# A nanobody interface with an archaeal dihydroneopterin aldolase

The target is dihydroneopterin aldolase from Archaea: MISLRDQAIFEAGIKLGALYHQFTGTPVSPESADSLERAIEESIRNQPYVESIKVRIDREVLKKNINRFGYAELNGLMLEVELLVKVGDVRVHARMRVVDGYPLMSLERVD

The starting nanobody, numbered sequentially along its chain, is: EVQLVESGGGLVQAGGSLRLSCVASGIDIEFRLMAWYRQPPGNERDWVATIFLGFIMYADSVKGRFTVSRDNAKNTLYLQMNSLEPEDTATYYCWDKFNKIWGQGTLVTVSS

Here is the predicted structure of the unmutated complex.
Amino acid sequence: MISLRDQAIFEAGIKLGALYHQFTGTPVSPESADSLERAIEESIRNQPYVESIKVRIDREVLKKNINRFGYAELNGLMLEVELLVKVGDVRVHARMRVVDGYPLMSLERVD
Amino acid sequence: EVQLVESGGGLVQAGGSLRLSCVASGIDIEFRLMAWYRQPPGNERDWVATIFLGFIMYADSVKGRFTVSRDNAKNTLYLQMNSLEPEDTATYYCWDKFNKIWGQGTLVTVSS
């Protein structure tokens, strides 16, 4: 039998995975990074079960990846994401961040 | 079925203007990361502009001359091209990043 806890964990994973898949490859520069962070946050915040989201694009990694045309393509090494999902009374805090060179998606807390 | 149909291309003199349209079906472009690309004759596709909600970004070669916009009611993406140069000659494509779908393209030729 599938619990609300199971559903909340699944939703958190799906949201992070979808974020990663949808937005990697997007052209971005230091000047546009703030606007992209806000747009990604707005898009995810409007989905079911999302209570809050914060997206940060690491400016130092971004600057190191700028191509000869003056932009980088967004990749997982630049992304930090904090996601809070709520299903019923269950809250899940999930996170995406670089760990040992890998953009790790993890559950931080399930209440 | 997702489809993107570009139109508005043609022959224009240098310094002129054109507005390209991309009519979408099968998706709601308001909430999609959409882009314009162009392919000059004999060359690879180059990124031109991206629009996603409040995020808009242009390639340096077109900044100040091109403006991307959308009309959500018509489900249509636009590219307003001003101060056209011969180097802008290309087939222009719209792109839906999520579905990885291109339109058929519309040819823009800018004469000297």
């Amino acid at each position: 039998m599938i619990s609300l806890r199971d559903q909340a964990i699944f939703e958190a994973g799906i949201k992070l995975g979808a974020l990663y898949h949808q937005f990697t490859g997007t052209p971005v520069s230091p000047e546009s990074a703030d606007s992209l962070e806000r747009a990604i946050e707005e898009s995810i915040r409007n989905q079911p079960y999302v209570e809050s989201i914060k997206v940060r694009i690491d400016r130092e990694v971004l600057k190191k990846n700028i191509n000869r045309f003056g932009y980088a393509e967004l990749n997982g090494l630049m992304l930090e994401v904090e996601l809070l999902v709520k299903v019923g009374d269950v809250r899940v805090h999930a996170r995406m961040r670089v760990v040992d060179g890998y953009p790790l998606m993890s559950l931080e807390r399930v209440d | 079925e997702v489809q993107l149909v570009e139109s508005g291309g043609g022959l224009v003199q240098a310094g002129g203007s054109l507005r390209l349209s991309c009519v979408a079906s099968g998706i709601d472009i308001e909430f999609r990361l959409m882009a314009w690309y162009r392919q000059p004759p004999g060359n690879e596709r180059d990124w031109v502009a991206t629009i996603f909600l409040g995020f808009i970004m242009y390639a340096d070669s077109v900044k100040g001359r091109f403006t991307v916009s959308r009309d959500n009611a018509k489900n249509t993406l636009y590219l307003q091209m001003n101060s056209l140069e011969p180097e802008d000659t290309a087939t222009y494509y719209c792109w839906d990043k999520f579905n990885k779908i291109w339109g058929q393209g519309t040819l823009v030729t800018v004469s000297s």

All structures and effects described here are computed predictions, judged at the binding interface, and none has been measured.

## The CDR2 loop

The first mutant, G54->R + M57->I, is much less likely to bind than the starting design, by the model. Both changes lie in the binder's CDR2. At the start, the backbone of G54 forms a hydrogen bond with the target's S35, while M57 lies across the target's P27, V28, S29 and Y71. The mutant cannot be placed reliably on the target, so its contacts are unknown. Arginine adds bulk and charge, and isoleucine replaces a flexible chain with a branched one, but this pairing cannot show which matters. The starting design remains the running best.

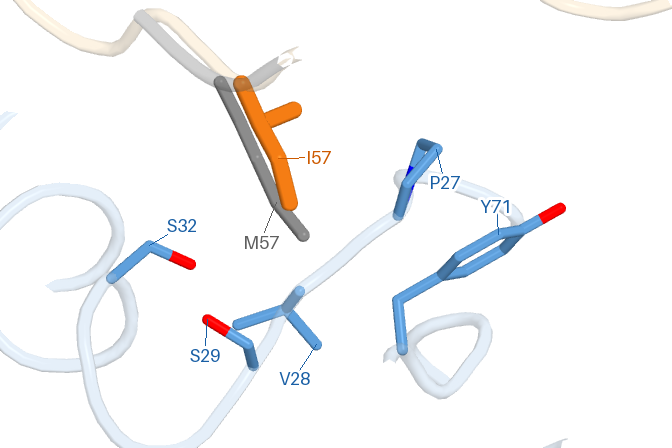
The M57->I change near target P27, V28, S29 and Y71, with the old side chain in gray, the new one in orange and target residues in blue. Only one of the repeated predictions is pictured each time, with dashes for its possible hydrogen bonds; the text follows the consensus of the predictions, so the two can differ.

With L53->V, the model finds the nanobody more likely to bind. The binder's L53 rests against A39, E42 and S43 on a target helix. Valine, one carbon shorter, keeps A39 and E42 but gives up S43, which now meets the binder's F31 from CDR1. The smaller side chain probably makes room for that neighboring ring. This mutant becomes the running best.

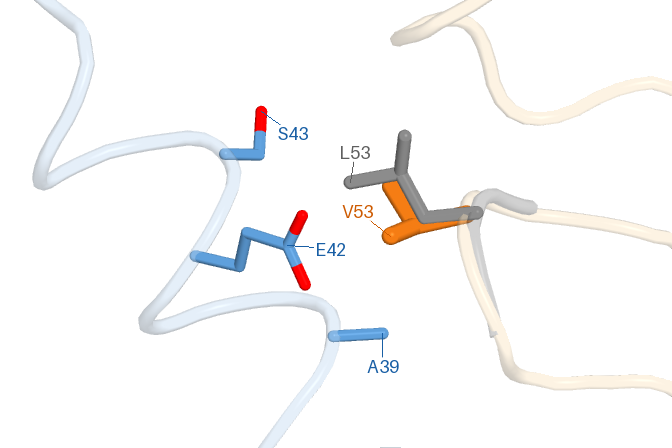
The L53->V change beside target A39, E42 and S43.

## The strand from T26 to V28

L33->F leaves the design far less likely to bind, according to the model. In the running best, this CDR1 leucine nestles against the target's F23 and T26, where a helix gives way to a strand. With phenylalanine, no dependable complex emerges. Both residues are hydrophobic, so the likely difficulty is shape: a broad, rigid ring may not fit where leucine does. L33 stays.

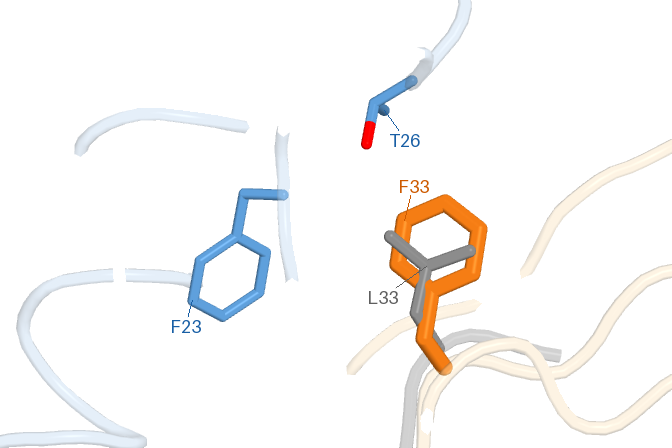
The L33->F change next to target F23 and T26.

The model also rates M57->Q as much less likely to bind. The binder's methionine covers P27 and V28 of the target strand and Y71 of a target loop, a largely nonpolar patch. The mutant's position on the target is uncertain. Glutamine has a similar reach, but its amide needs hydrogen-bond partners to make up for lost water, and this patch probably offers too few. Methionine is retained.

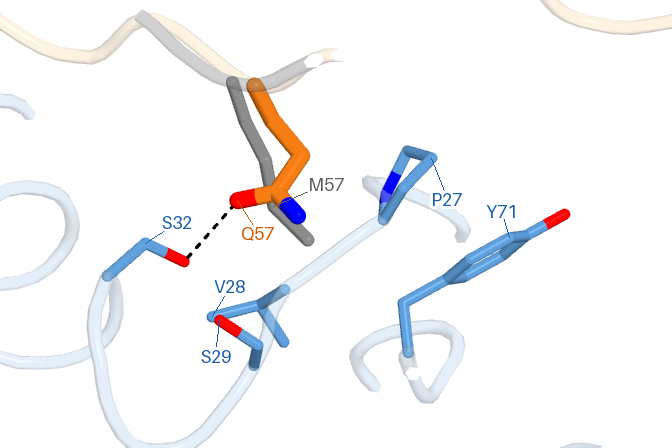
The M57->Q change near target P27, V28 and Y71.

## The helix around S35 and A39

G54->Q is less likely to bind than the running best, by the model. The binder's glycine only grazes the target's S35, whereas glutamine donates a hydrogen bond to the S35 backbone and leans on the target's A39. These added contacts do not explain the decline. They may simply be worth too little to offset restraining a flexible side chain and losing glycine's backbone freedom. The change is dropped.

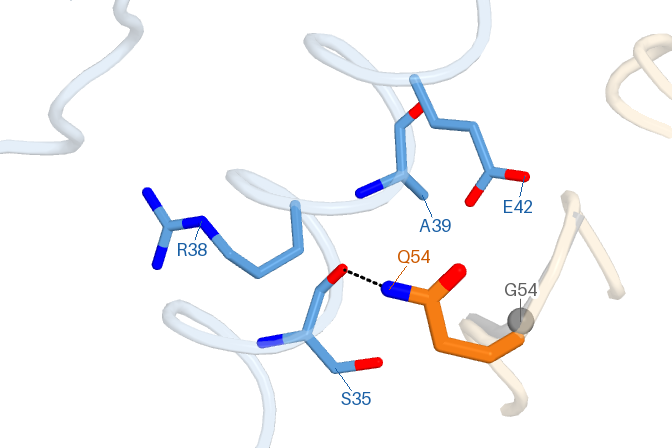
The G54->Q change beside target S35, R38, A39 and E42.

For F52->Y + F55->W, the computed outcome is a design far less likely to bind. The binder's F52 sits among the target's F23, A39, I40 and S43, and its F55 lies along the target's S32, S35 and L36. The mutant has no well-defined binding position. Tyrosine could bring a hydroxyl into mostly nonpolar surroundings, and tryptophan could crowd the helix, but their effects cannot be separated. Neither is carried forward.

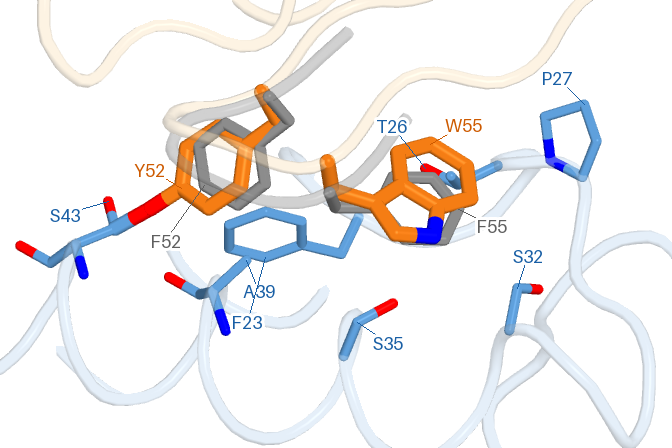
The F52->Y + F55->W changes, with target residues including F23, T26, S35, A39 and S43.

G54->L makes the nanobody much less likely to bind, by the model. In place of glycine's faint contact with the target's S35, there is no trustworthy arrangement to inspect. A plausible reading is that this site, near the target's polar S35 and charged R38 and E42, offers little to a branched, purely hydrophobic side chain. The running best is unchanged.

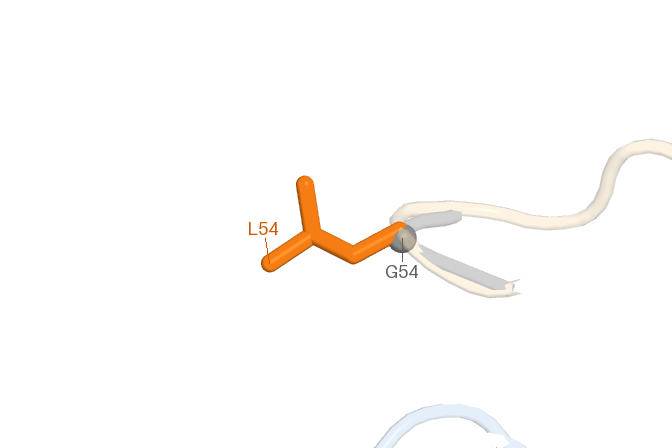
The G54->L change, with no target residue close enough to be drawn.

## The P27 and Y71 patch and the surface around F23

The M57->K mutant is predicted to be far less likely to bind. Methionine's fit against the target's P27, V28 and Y71 gives way to an unresolved complex. Lysine is also long and unbranched, but it ends in a positive charge, which would probably be costly to bury on this patch. M57 is kept.

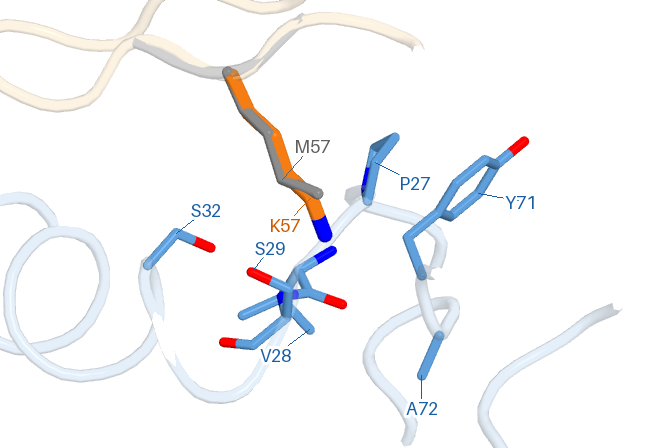
The M57->K change, laid onto the earlier design's pose, near target P27, V28 and Y71.

Combining L33->P + F55->W gives a design that the model considers much less likely to bind. The original binder residues contact the target's F23 and T26 (from L33) and S32, S35 and L36 (from F55), and the mutant finds no convincing placement. Proline constrains the backbone and removes its amide hydrogen, while tryptophan needs more room than phenylalanine. Both mutants containing W55 fare badly, yet each carries another change, so tryptophan cannot be singled out. Both changes are discarded.

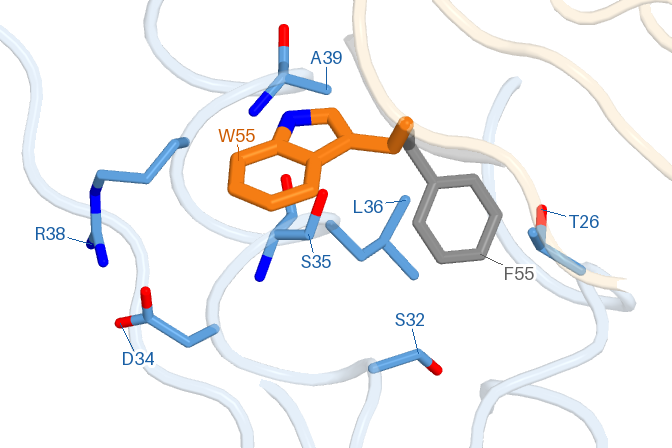
The F55->W change, laid onto the earlier design's pose, near target T26, S32, S35 and L36.

F52->W + F98->W is likewise far less likely to bind, by the model. The binder's F52 occupies the surface formed by the target's F23, A39, I40 and S43, while F98 in CDR3 touches the target's Q22. Once both rings are enlarged, the prediction does not settle on a complex. Crowding at the more enclosed position 52 is a reasonable guess, though position 98 could contribute too. The running best keeps both phenylalanines.

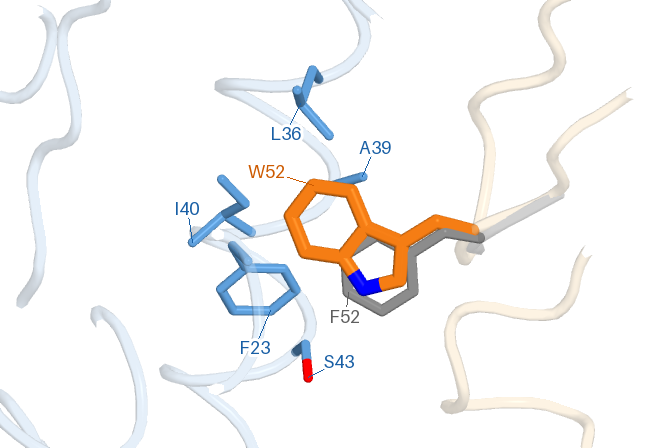
The F52->W change, laid onto the earlier design's pose, among target F23, L36, A39, I40 and S43.

With M57->N, binding again becomes much less likely in the model. No reliable arrangement replaces methionine's contacts with the target's P27, V28 and Y71. Asparagine is both shorter and more polar. Together with glutamine and lysine, it suggests that this patch needs a side chain that is nonpolar out to its tip. Methionine remains in place.

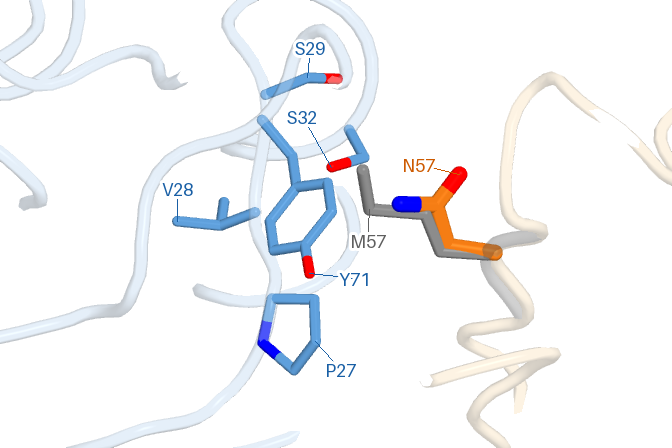
The M57->N change, laid onto the earlier design's pose, near target P27, V28 and Y71.

## The helix from A39 to N46

F52->L + G54->R is much more likely to bind than the running best, by the model. At binder position 52, leucine keeps phenylalanine's contacts with the target's F23, A39 and I40 but releases S43. At position 54, where glycine only brushed the target's S35, arginine forms a salt bridge with the target's E42. CDR1 also engages more closely: the backbone of the binder's F31 hydrogen-bonds to target S43, and the binder's L33 gains both a backbone hydrogen bond and close contact with target Q22.

The smaller leucine may let the loops settle against the target, while arginine supplies a complementary charge that neither glutamine nor leucine could offer at position 54. Neither change is tested alone, so the credit belongs to the pair. Arginine's presence here also suggests that M57->I was the trouble in the first mutant, although R54 may depend on having L52 and V53 beside it. This mutant becomes the running best.

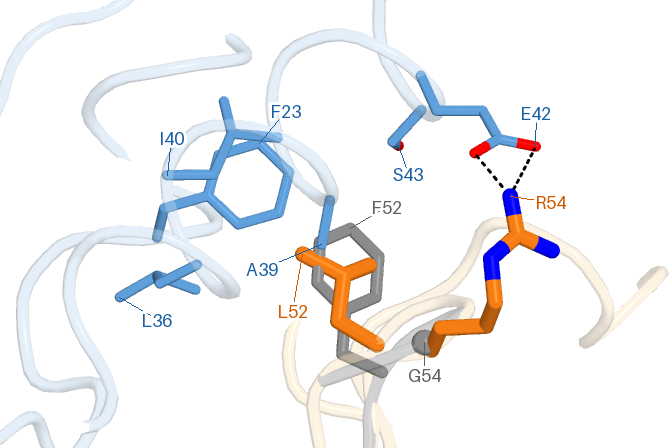
The F52->L + G54->R changes, with target F23, A39, I40, E42 and S43.

The model judges F31->Y more likely to bind. Like phenylalanine, tyrosine at this CDR1 position lies against the target's E42, S43 and N46 and keeps the backbone hydrogen bond to S43. The unchanged contacts do not account for the gain, though a hydroxyl may suit this polar stretch of helix better than a bare ring edge. Y31 joins the running best.

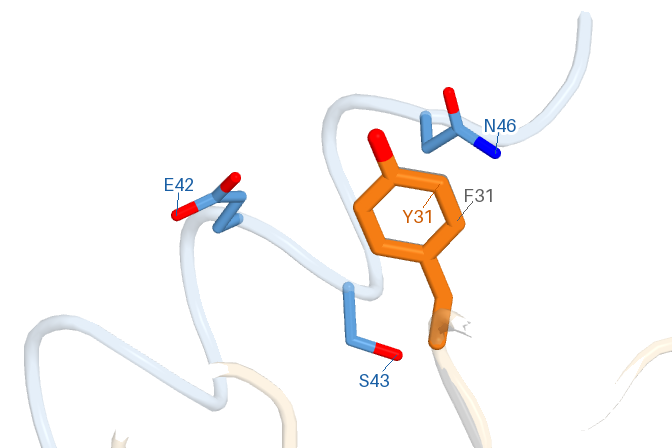
The F31->Y change against target E42, S43 and N46.

## The helix face from S32 to N46

F55->H yields a nanobody far less likely to bind, by the model. The binder's phenylalanine spans the target's T26, S32, S35 and L36, bridging strand and helix. Histidine instead lies against the target's R38 and A39 and hydrogen-bonds to E42, and the whole binder shifts. Its framework residues E44 and D46 now meet target F69, and the backbone of its W47 bonds to target Y71, but its Y31 loses hold of target E42 and S43. The smaller, more polar ring seems unable to anchor the original arrangement, and the new contacts do not compensate. F55 stays.

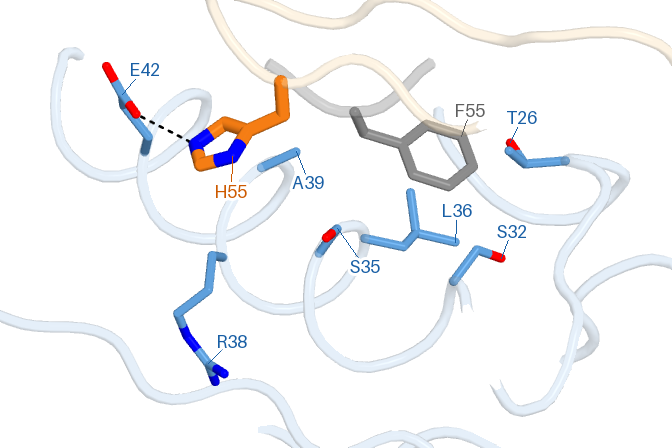
The F55->H change, with target residues including T26, S35, L36, R38, A39 and E42.

Restoring the original leucine through V53->L makes the design much less likely to bind, according to the model. The binder's V53 contacts the target's A39 and E42, and leucine extends to S43 as well. The binder's Y31 then stops resting against E42 and S43, while its F98 picks up the target's A18. This mirrors the earlier L53->V result and supports the inference that positions 31 and 53 compete for the same space. Valine is retained.

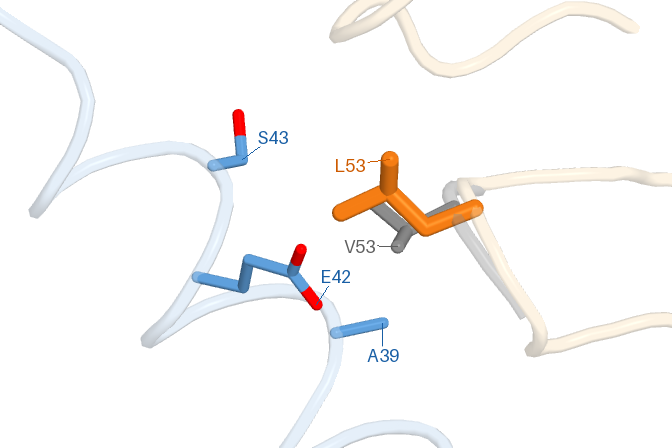
The V53->L change beside target A39, E42 and S43.

By the model, Y31->N is far less likely to bind. Tyrosine covers the target's E42, S43 and N46. Asparagine keeps the contact and backbone hydrogen bond with S43 and adds a hydrogen bond to N46, but it no longer reaches E42. The binder's F98 also gains contact with target A18. Since phenylalanine and tyrosine both serve in this position, the broad aromatic surface probably matters more than an extra, partly exposed hydrogen bond. Y31 is kept.

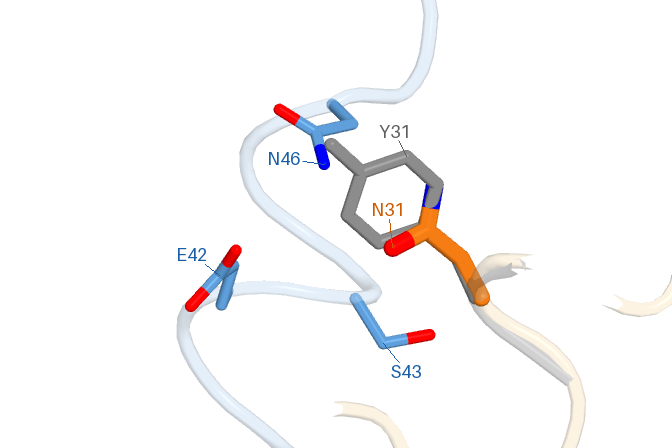
The Y31->N change near target E42, S43 and N46.

## The whole interface

The best design overall carries F31->Y + F52->L + L53->V + G54->R. The model places it on the target with confidence and finds it much more likely to bind than the starting nanobody.

Its sequence is: EVQLVESGGGLVQAGGSLRLSCVASGIDIEYRLMAWYRQPPGNERDWVATILVRFIMYADSVKGRFTVSRDNAKNTLYLQMNSLEPEDTATYYCWDKFNKIWGQGTLVTVSS

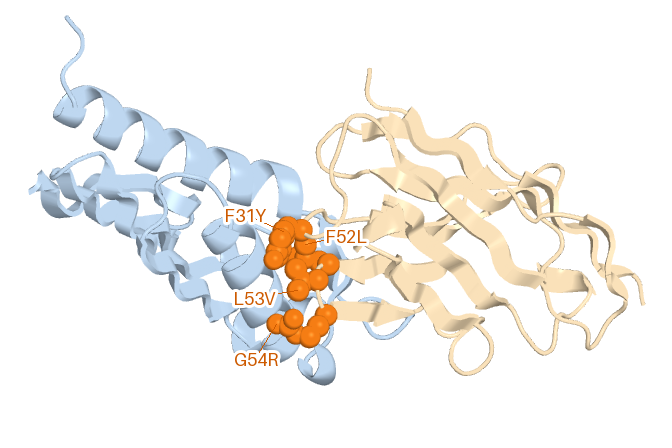
The whole final complex, with the target in pale blue, the binder in pale orange and the side chains that differ from the start as orange spheres.

For this target, the predictions favor closely fitted nonpolar side chains with polar contacts around them. On the helix from A39 to N46, they favor an aromatic residue at binder position 31, preferably tyrosine, with a small valine at 53 to leave it room. They also favor the pairing of leucine at 52, against target F23, A39 and I40, with arginine at 54, opposite target E42.

Toward the strand, the preferred binder residues are leucine at 33 against target Q22, F23 and T26, phenylalanine at 55 between target T26 and L36, and methionine at 57 over target P27, V28 and Y71. The binder's W47 shares that last patch, its K97 hydrogen-bonds to the target backbone at H21, Q22 and T24, and its F98 touches target Q22, although none of these is varied alone.

The predictions argue against polar or charged side chains at binder position 57, phenylalanine at 33, histidine at 55, asparagine at 31, leucine at 53, and glutamine or leucine at 54. Larger rings at 52, 55 and 98 and proline at 33 also look unpromising, though they are seen only in combinations. Throughout, an added contact is a poor bargain in the model when it displaces a neighbor that already fits.